# Fitting a nanobody to an archaeal CoA-binding protein

How do you grip a surface where greasy side chains sit among charges and exposed backbone? This site on an archaeal CoA-binding protein mixes valine, leucine and proline with glutamate and lysine, so a binder must reconcile nonpolar packing with polar chemistry.

Target: MPIPFLPDVKSIAVVGASRNPKKWGHKVFKALLQYSDVTTYPVNPNAETIEGRKAYSSIEVLPEVPELVITVVPPTISEKVVTQAKKLGVNRIWFQPGSESEKAKETAKQANIQVFSNACMVVSSQKGEVSPPENPRE

Starting nanobody: QVQLVESGGGLVRPGGSLRLSCAASGSISSIRHNGWYRQAPGKQRELVARIFNDGRTVYADSVKGRFTISRDNAKNAVYLQMNSLKPEDTAVYYCNAYFRSGKYEHYWGQGTQVTVSS

Predicted starting complex, target first:
Amino acid sequence: MPIPFLPDVKSIAVVGASRNPKKWGHKVFKALLQYSDVTTYPVNPNAETIEGRKAYSSIEVLPEVPELVITVVPPTISEKVVTQAKKLGVNRIWFQPGSESEKAKETAKQANIQVFSNACMVVSSQKGEVSPPENPRE
Amino acid sequence: QVQLVESGGGLVRPGGSLRLSCAASGSISSIRHNGWYRQAPGKQRELVARIFNDGRTVYADSVKGRFTISRDNAKNAVYLQMNSLKPEDTAVYYCNAYFRSGKYEHYWGQGTQVTVSS
């Protein structure tokens, strides 16, 4: 099953994936596991596994360059992730609410990386289309 | 269109060395980086080493200090020098190019077998 609103995406990295079900990094990662056509990599340097999947320390060491990078981290960390994504040649980046900064978005756009912001992957999956958060803290 | 052909695999004893070569042909001017990946039976493919177009490199922790990736632009070739080989290095090794043709995509060679055994 592909992602309906991103049907050509076959690989995703979730930077800030979490084992803690109360954190958005867990909710986002878990929601993406429903899409069987997509290989989703959890990126968290402090975990060996998340939801039964090998966790990676950074997007630089993944077994492929992911077609989409999702950040669920503070904005300053997202800026570092954008630098990594630019170097790797990542095609698309999705900032979860609260994960973006104007600097991160501008750097990605200047590197010809397609940017998704003001969008929540969990809500978008529920609605079947790219959708903003229903609550500013989500 | 880029075509990648690996060579240099084989059977080697633990502690030995091998040098893998990857010959690239076709339109290579857009390559963002090259890499070597490996896949052991029943396991997921993993990154071994990557070399960027500016010459910087990234290595998997399991191979740091033992393996060296390099590129010869005049020959359109990428190499993996593998020293101090261990049985856990046994796998099919794949050469990879990552470049933009519309969007950035991976291009893979056929693979070459490396077997480290007594």

Every structure and binding effect here is computed, not measured. Numbering is sequential along each chain, not an antibody scheme. Each step mutates the template, the best nanobody so far, which changes only when a variant beats it.

## Step 1: R56F+Y98G

Problem: In CDR2, Arg56 packs against the target's like-charged Lys87. In CDR3, Tyr98 contacts target Val65 and Gly89, hydrogen-bonding to the latter's backbone. Does R56F+Y98G improve recognition?

Solution: No, predicted recognition worsens sharply, and no reliable pose emerges. Losing the ring at 98 may hurt, but the mutations cannot be judged separately.

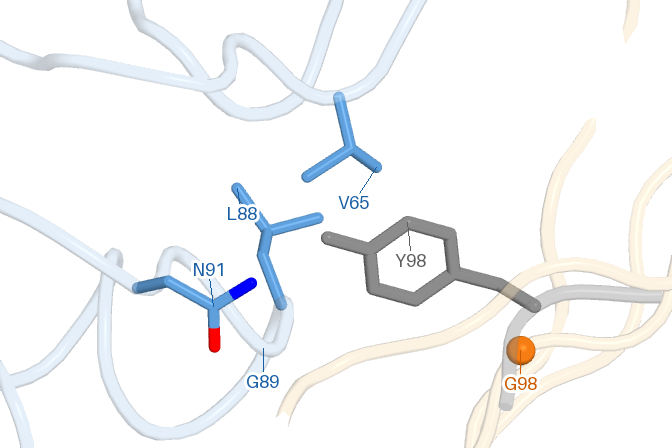
Y98G near target Val65 and Gly89, with the old side chain gray, the new residue orange and the target blue. These views use one predicted model apiece and draw its polar contacts as dashes; a bond that most other predictions lack is treated as absent in the text.

## Step 2: R50Q

Problem: Arg50 in CDR2 hydrogen-bonds to the backbone of target Glu60 and packs against Leu88. Does R50Q weaken or strengthen the grip?

Solution: It greatly weakens the predicted grip, leaving the binding mode uncertain. Glutamine probably lacks arginine's reach and its broad hydrogen-bonding tip.

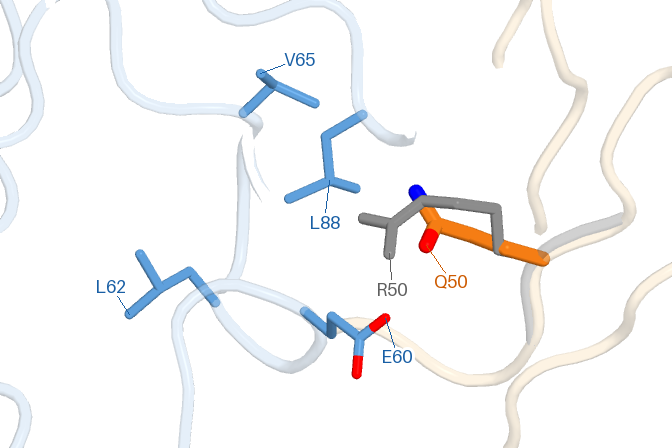
R50Q, overlaid on the template's pose, near target Glu60 and Leu88.

## Step 3: Y98W+R100S

Problem: Tyr98 lies against target Val65 and Gly89, while Arg100, also in CDR3, grazes target Asn112. Does Y98W+R100S reduce the hold?

Solution: Yes, the modelled hold is reduced. Tryptophan keeps only Val65, serine finds no steady partner, and binder Tyr104 and His106 lose hydrogen bonds. Either mutation could be unsettling the loop.

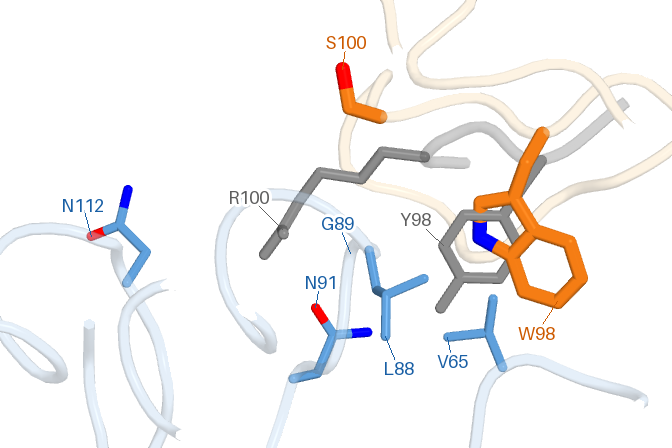
Y98W+R100S near target Val65, Gly89 and Asn112.

## Step 4: H33G+Y104F

Problem: His33 in CDR1 packs on target Leu88 and hydrogen-bonds to its backbone. Tyr104 in CDR3 touches target Gly89 and bonds through its own backbone to Asn91. Does H33G+Y104F improve recognition?

Solution: No, computed recognition is far worse. Phenylalanine preserves the tyrosine's contacts, whereas glycine lets go of Leu88. That makes H33G the likelier cause, though it is not tested alone.

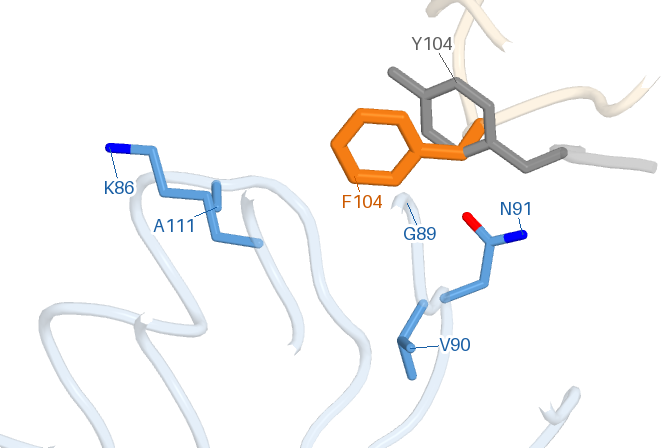
Y104F near target Gly89 and Asn91.

## Step 5: F52L

Problem: Phe52 in CDR2 rests on target Lys87 and Leu88. Does F52L loosen or tighten the grip?

Solution: The predicted grip loosens drastically, with no trustworthy pose. Leucine is also greasy, so the ring's broad, flat face probably matters.

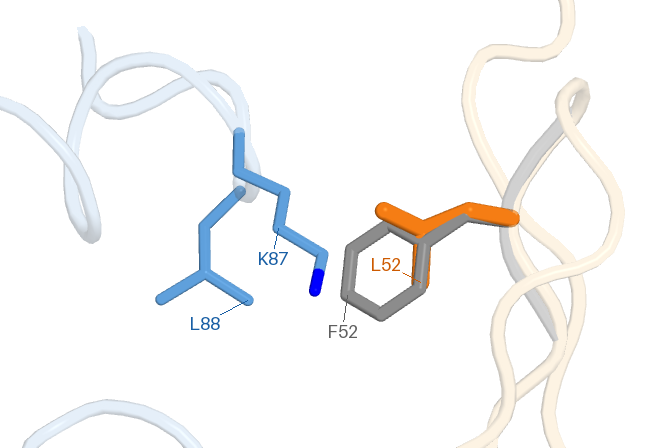
F52L, overlaid on the template's pose, near target Lys87 and Leu88.

## Step 6: R56S+Y98F

Problem: Arg56 puts positive charge beside target Lys87, and Tyr98 contacts target Val65 and Gly89. Does R56S+Y98F reduce the hold?

Solution: No, the predicted hold becomes firmer, and this variant becomes the template. Ser56 hydrogen-bonds to Lys87, while Phe98 keeps Val65 but gives up Gly89. Binder Arg50 adds a bond to the backbone of target Leu62. Relieving charge repulsion is a plausible explanation, although the mutations share the credit.

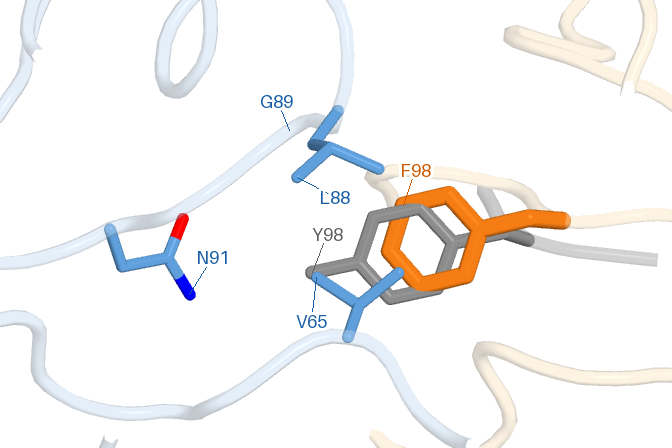
Y98F near target Val65 and Gly89.

## Step 7: D54K

Problem: Asp54 in CDR2 only brushes target Lys87. Does D54K improve recognition?

Solution: No, predicted recognition worsens. Lys54 makes no lasting contact, and binder Ser56 loses its bond to Lys87. The aspartate's negative charge may help keep that lysine in place.

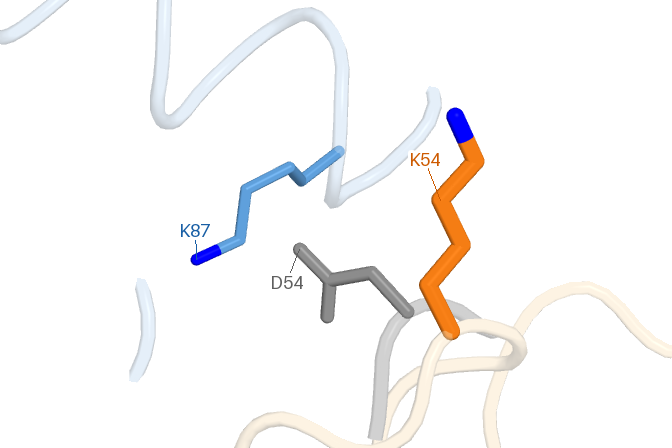
D54K near target Lys87.

## Step 8: R50K+D54S

Problem: Arg50 bonds to the backbone of target Glu60 and Leu62 and packs on Leu88, while Asp54 skims target Lys87. Does R50K+D54S weaken or strengthen the grip?

Solution: It severely weakens the computed grip, and no convincing pose is found. Lysine keeps the charge but may not bridge the backbone as arginine does. Losing Asp54 could also contribute.

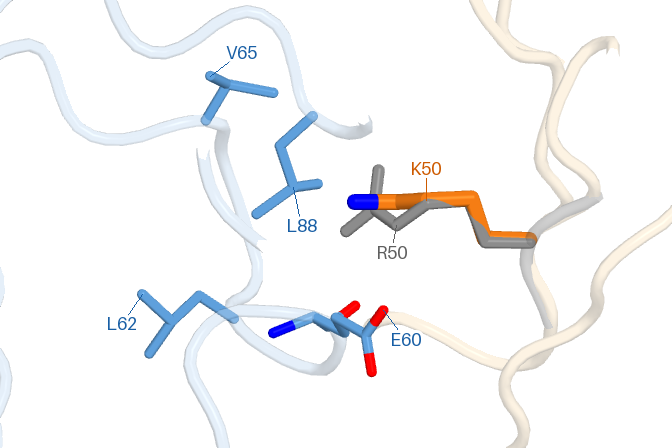
R50K, overlaid on the template's pose, near target Glu60, Leu62 and Leu88.

## Step 9: R100K

Problem: In this template, Arg100 packs on target Gly89 and Asn91 and hydrogen-bonds to Asn91 and the Asn112 backbone. Does R100K reduce the hold?

Solution: No, the predicted hold is about the same, so Arg100 stays. Lysine retains the Gly89 packing and Asn91 bond, suggesting that the Asn112 bond is dispensable.

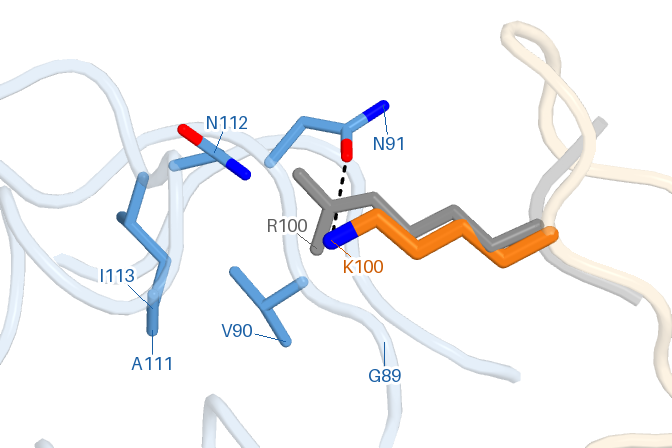
R100K near target Gly89, Asn91 and Asn112.

## Step 10: F98H

Problem: Phe98 packs against target Val65. Does F98H improve recognition?

Solution: No, modelled recognition is essentially unchanged, and Phe98 stays. Histidine only lightly touches Val65, Leu88 and Gly89. Binder Asp54 gains a salt bridge to target Lys87 while binder Arg100 loses contacts, changes that may offset each other.

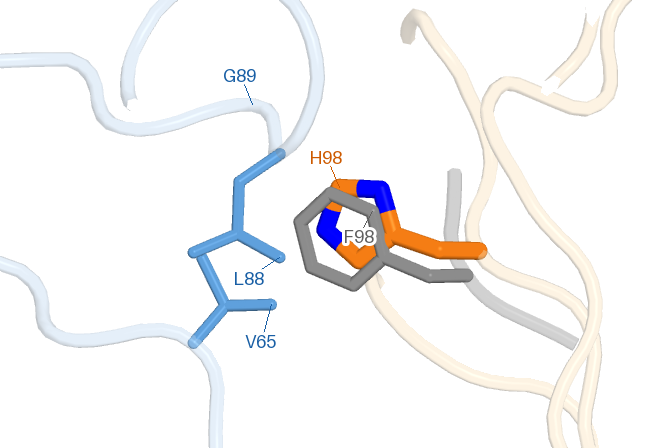
F98H near target Val65, Leu88 and Gly89.

## Step 11: R50I+F98L

Problem: Arg50 engages target Glu60, Leu62 and Leu88, and Phe98 covers target Val65. Does R50I+F98L loosen or tighten the grip?

Solution: The predicted grip is much looser, and the nanobody shifts position. Ile50 scarcely reaches Glu60 and Leu88, and Leu98 packs on Gly89 instead. Isoleucine's side chain cannot hydrogen-bond, a likely cost, though both mutations may matter.

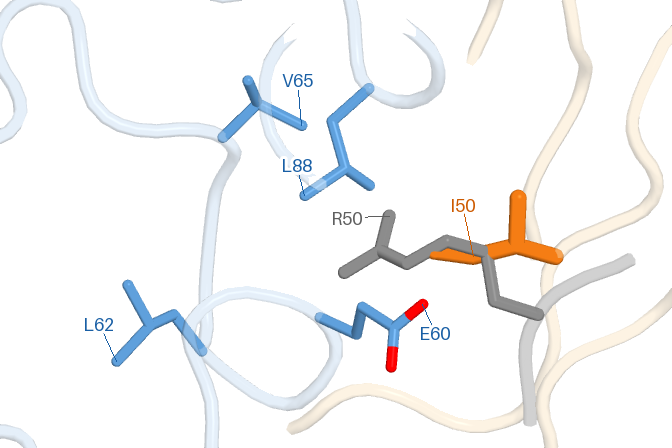
R50I near target Glu60, Leu62 and Leu88.

## Step 12: F98A

Problem: Phe98 lays its ring on target Val65. Does F98A reduce the hold?

Solution: Yes, the computed hold is reduced. Alanine has no steady contact, and binder Phe52, Val58 and Arg100 lose some packing. A methyl group is probably too small to fill this space.

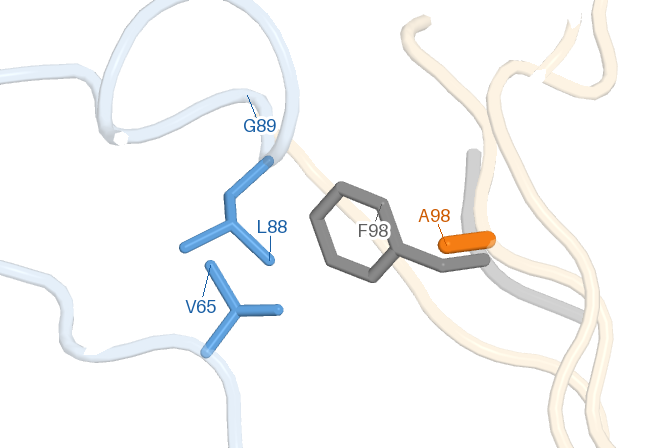
F98A near target Val65, Leu88 and Gly89.

## Step 13: D54H

Problem: Asp54 makes only glancing contact with target Lys87. Does D54H improve recognition?

Solution: No, predicted recognition falls steeply. Histidine packs on Lys87, but the bond from binder Ser56 disappears, as with D54K. Extra contact apparently cannot replace a small, acidic neighbor.

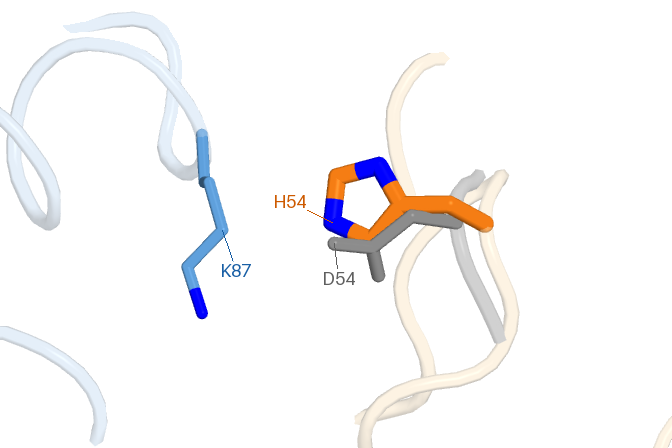
D54H near target Lys87.

## Step 14: R50M

Problem: Arg50 pairs packing on target Leu88 with bonds to the Glu60 and Leu62 backbone. Does R50M weaken or strengthen the grip?

Solution: It greatly weakens the modelled grip. Methionine preserves the Leu88 packing but none of the hydrogen bonds, suggesting that arginine's polar tip is the key.

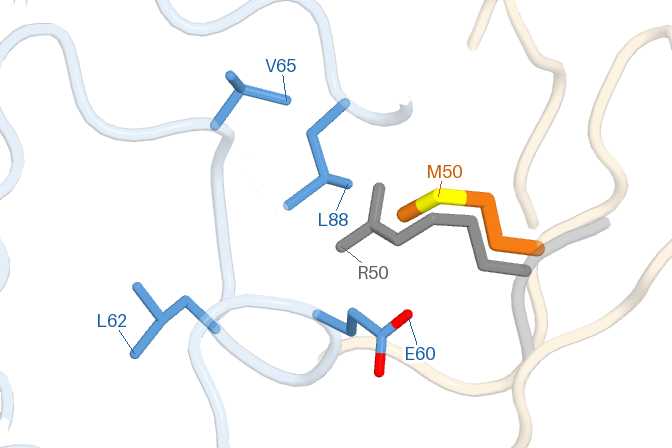
R50M near target Glu60, Leu62 and Leu88.

## Step 15: R32N

Problem: Arg32 in CDR1 hydrogen-bonds to the backbone of target Lys86. Does R32N reduce the hold?

Solution: No, the predicted hold becomes firmer, and R32N joins the template. Asparagine merely grazes target Lys86, Lys87 and Gly89, while binder Tyr104 gains packing and a hydrogen bond to the backbone of target Pro66. Removing positive charge near the lysines may help, but the local contacts alone do not explain the gain.

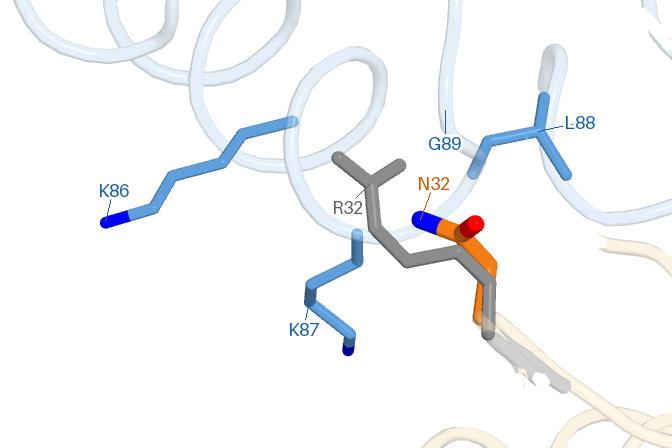
R32N near target Lys86, Lys87 and Gly89.

## Step 16: R50M+R100K

Problem: Arg50 still engages target Glu60, Leu62 and Leu88. Arg100 packs on target Gly89 and Asn91 and hydrogen-bonds to Val90, Asn91 and Asn112. Does R50M+R100K improve recognition?

Solution: No, computed recognition is far worse. Met50 packs on Glu60 and Leu88, and Lys100 on Gly89, but neither hydrogen-bonds. The earlier single mutations point to R50M as the main cause.

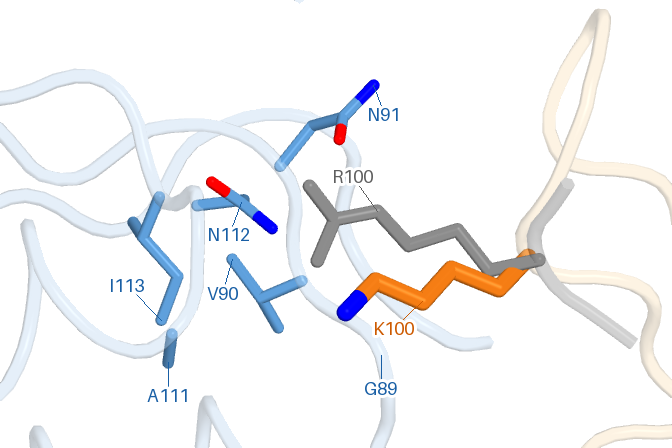
R100K near target Gly89, Asn91 and Asn112.

## The resulting nanobody

The best design carries R32N+R56S+Y98F. It is predicted to bind far better than the starting nanobody, with a confidently modelled interface.

Final sequence: QVQLVESGGGLVRPGGSLRLSCAASGSISSINHNGWYRQAPGKQRELVARIFNDGSTVYADSVKGRFTISRDNAKNAVYLQMNSLKPEDTAVYYCNAFFRSGKYEHYWGQGTQVTVSS

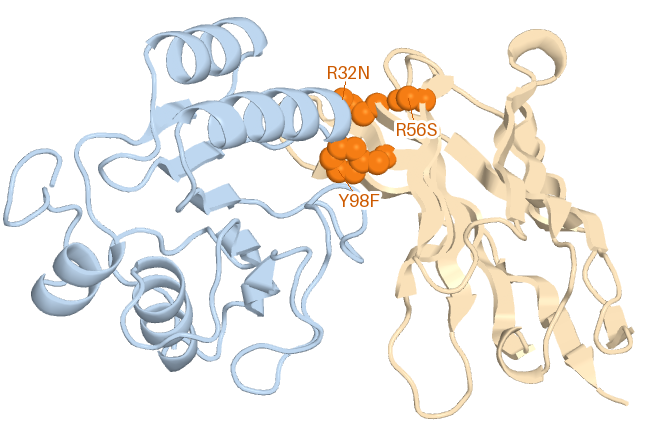
The final complex, with the target pale blue, the binder pale orange and the mutated side chains as orange spheres.

## What this target wants

The predictions favor a CDR2 built around Arg50, which bonds to the backbone of target Glu60 and Leu62, and Phe52, whose ring covers target Lys87 and Leu88. Every variant replacing either fares far worse. His33 also holds Leu88 and looks worth keeping.

Near target Lys86 and Lys87, they favor compact polar residues on the binder: Asn32, Asp54 and Ser56. Avoid positive charge here, and added bulk at 54.

In CDR3, they favor a modest ring at 98, phenylalanine or histidine, beside target Val65; alanine falls short. Position 100 accepts arginine or lysine near target Asn91, and Tyr104 lies along target Val65 to Glu67. Framework Tyr37 and Leu47, untested by mutation, complete the interface against target Pro63 and Val61.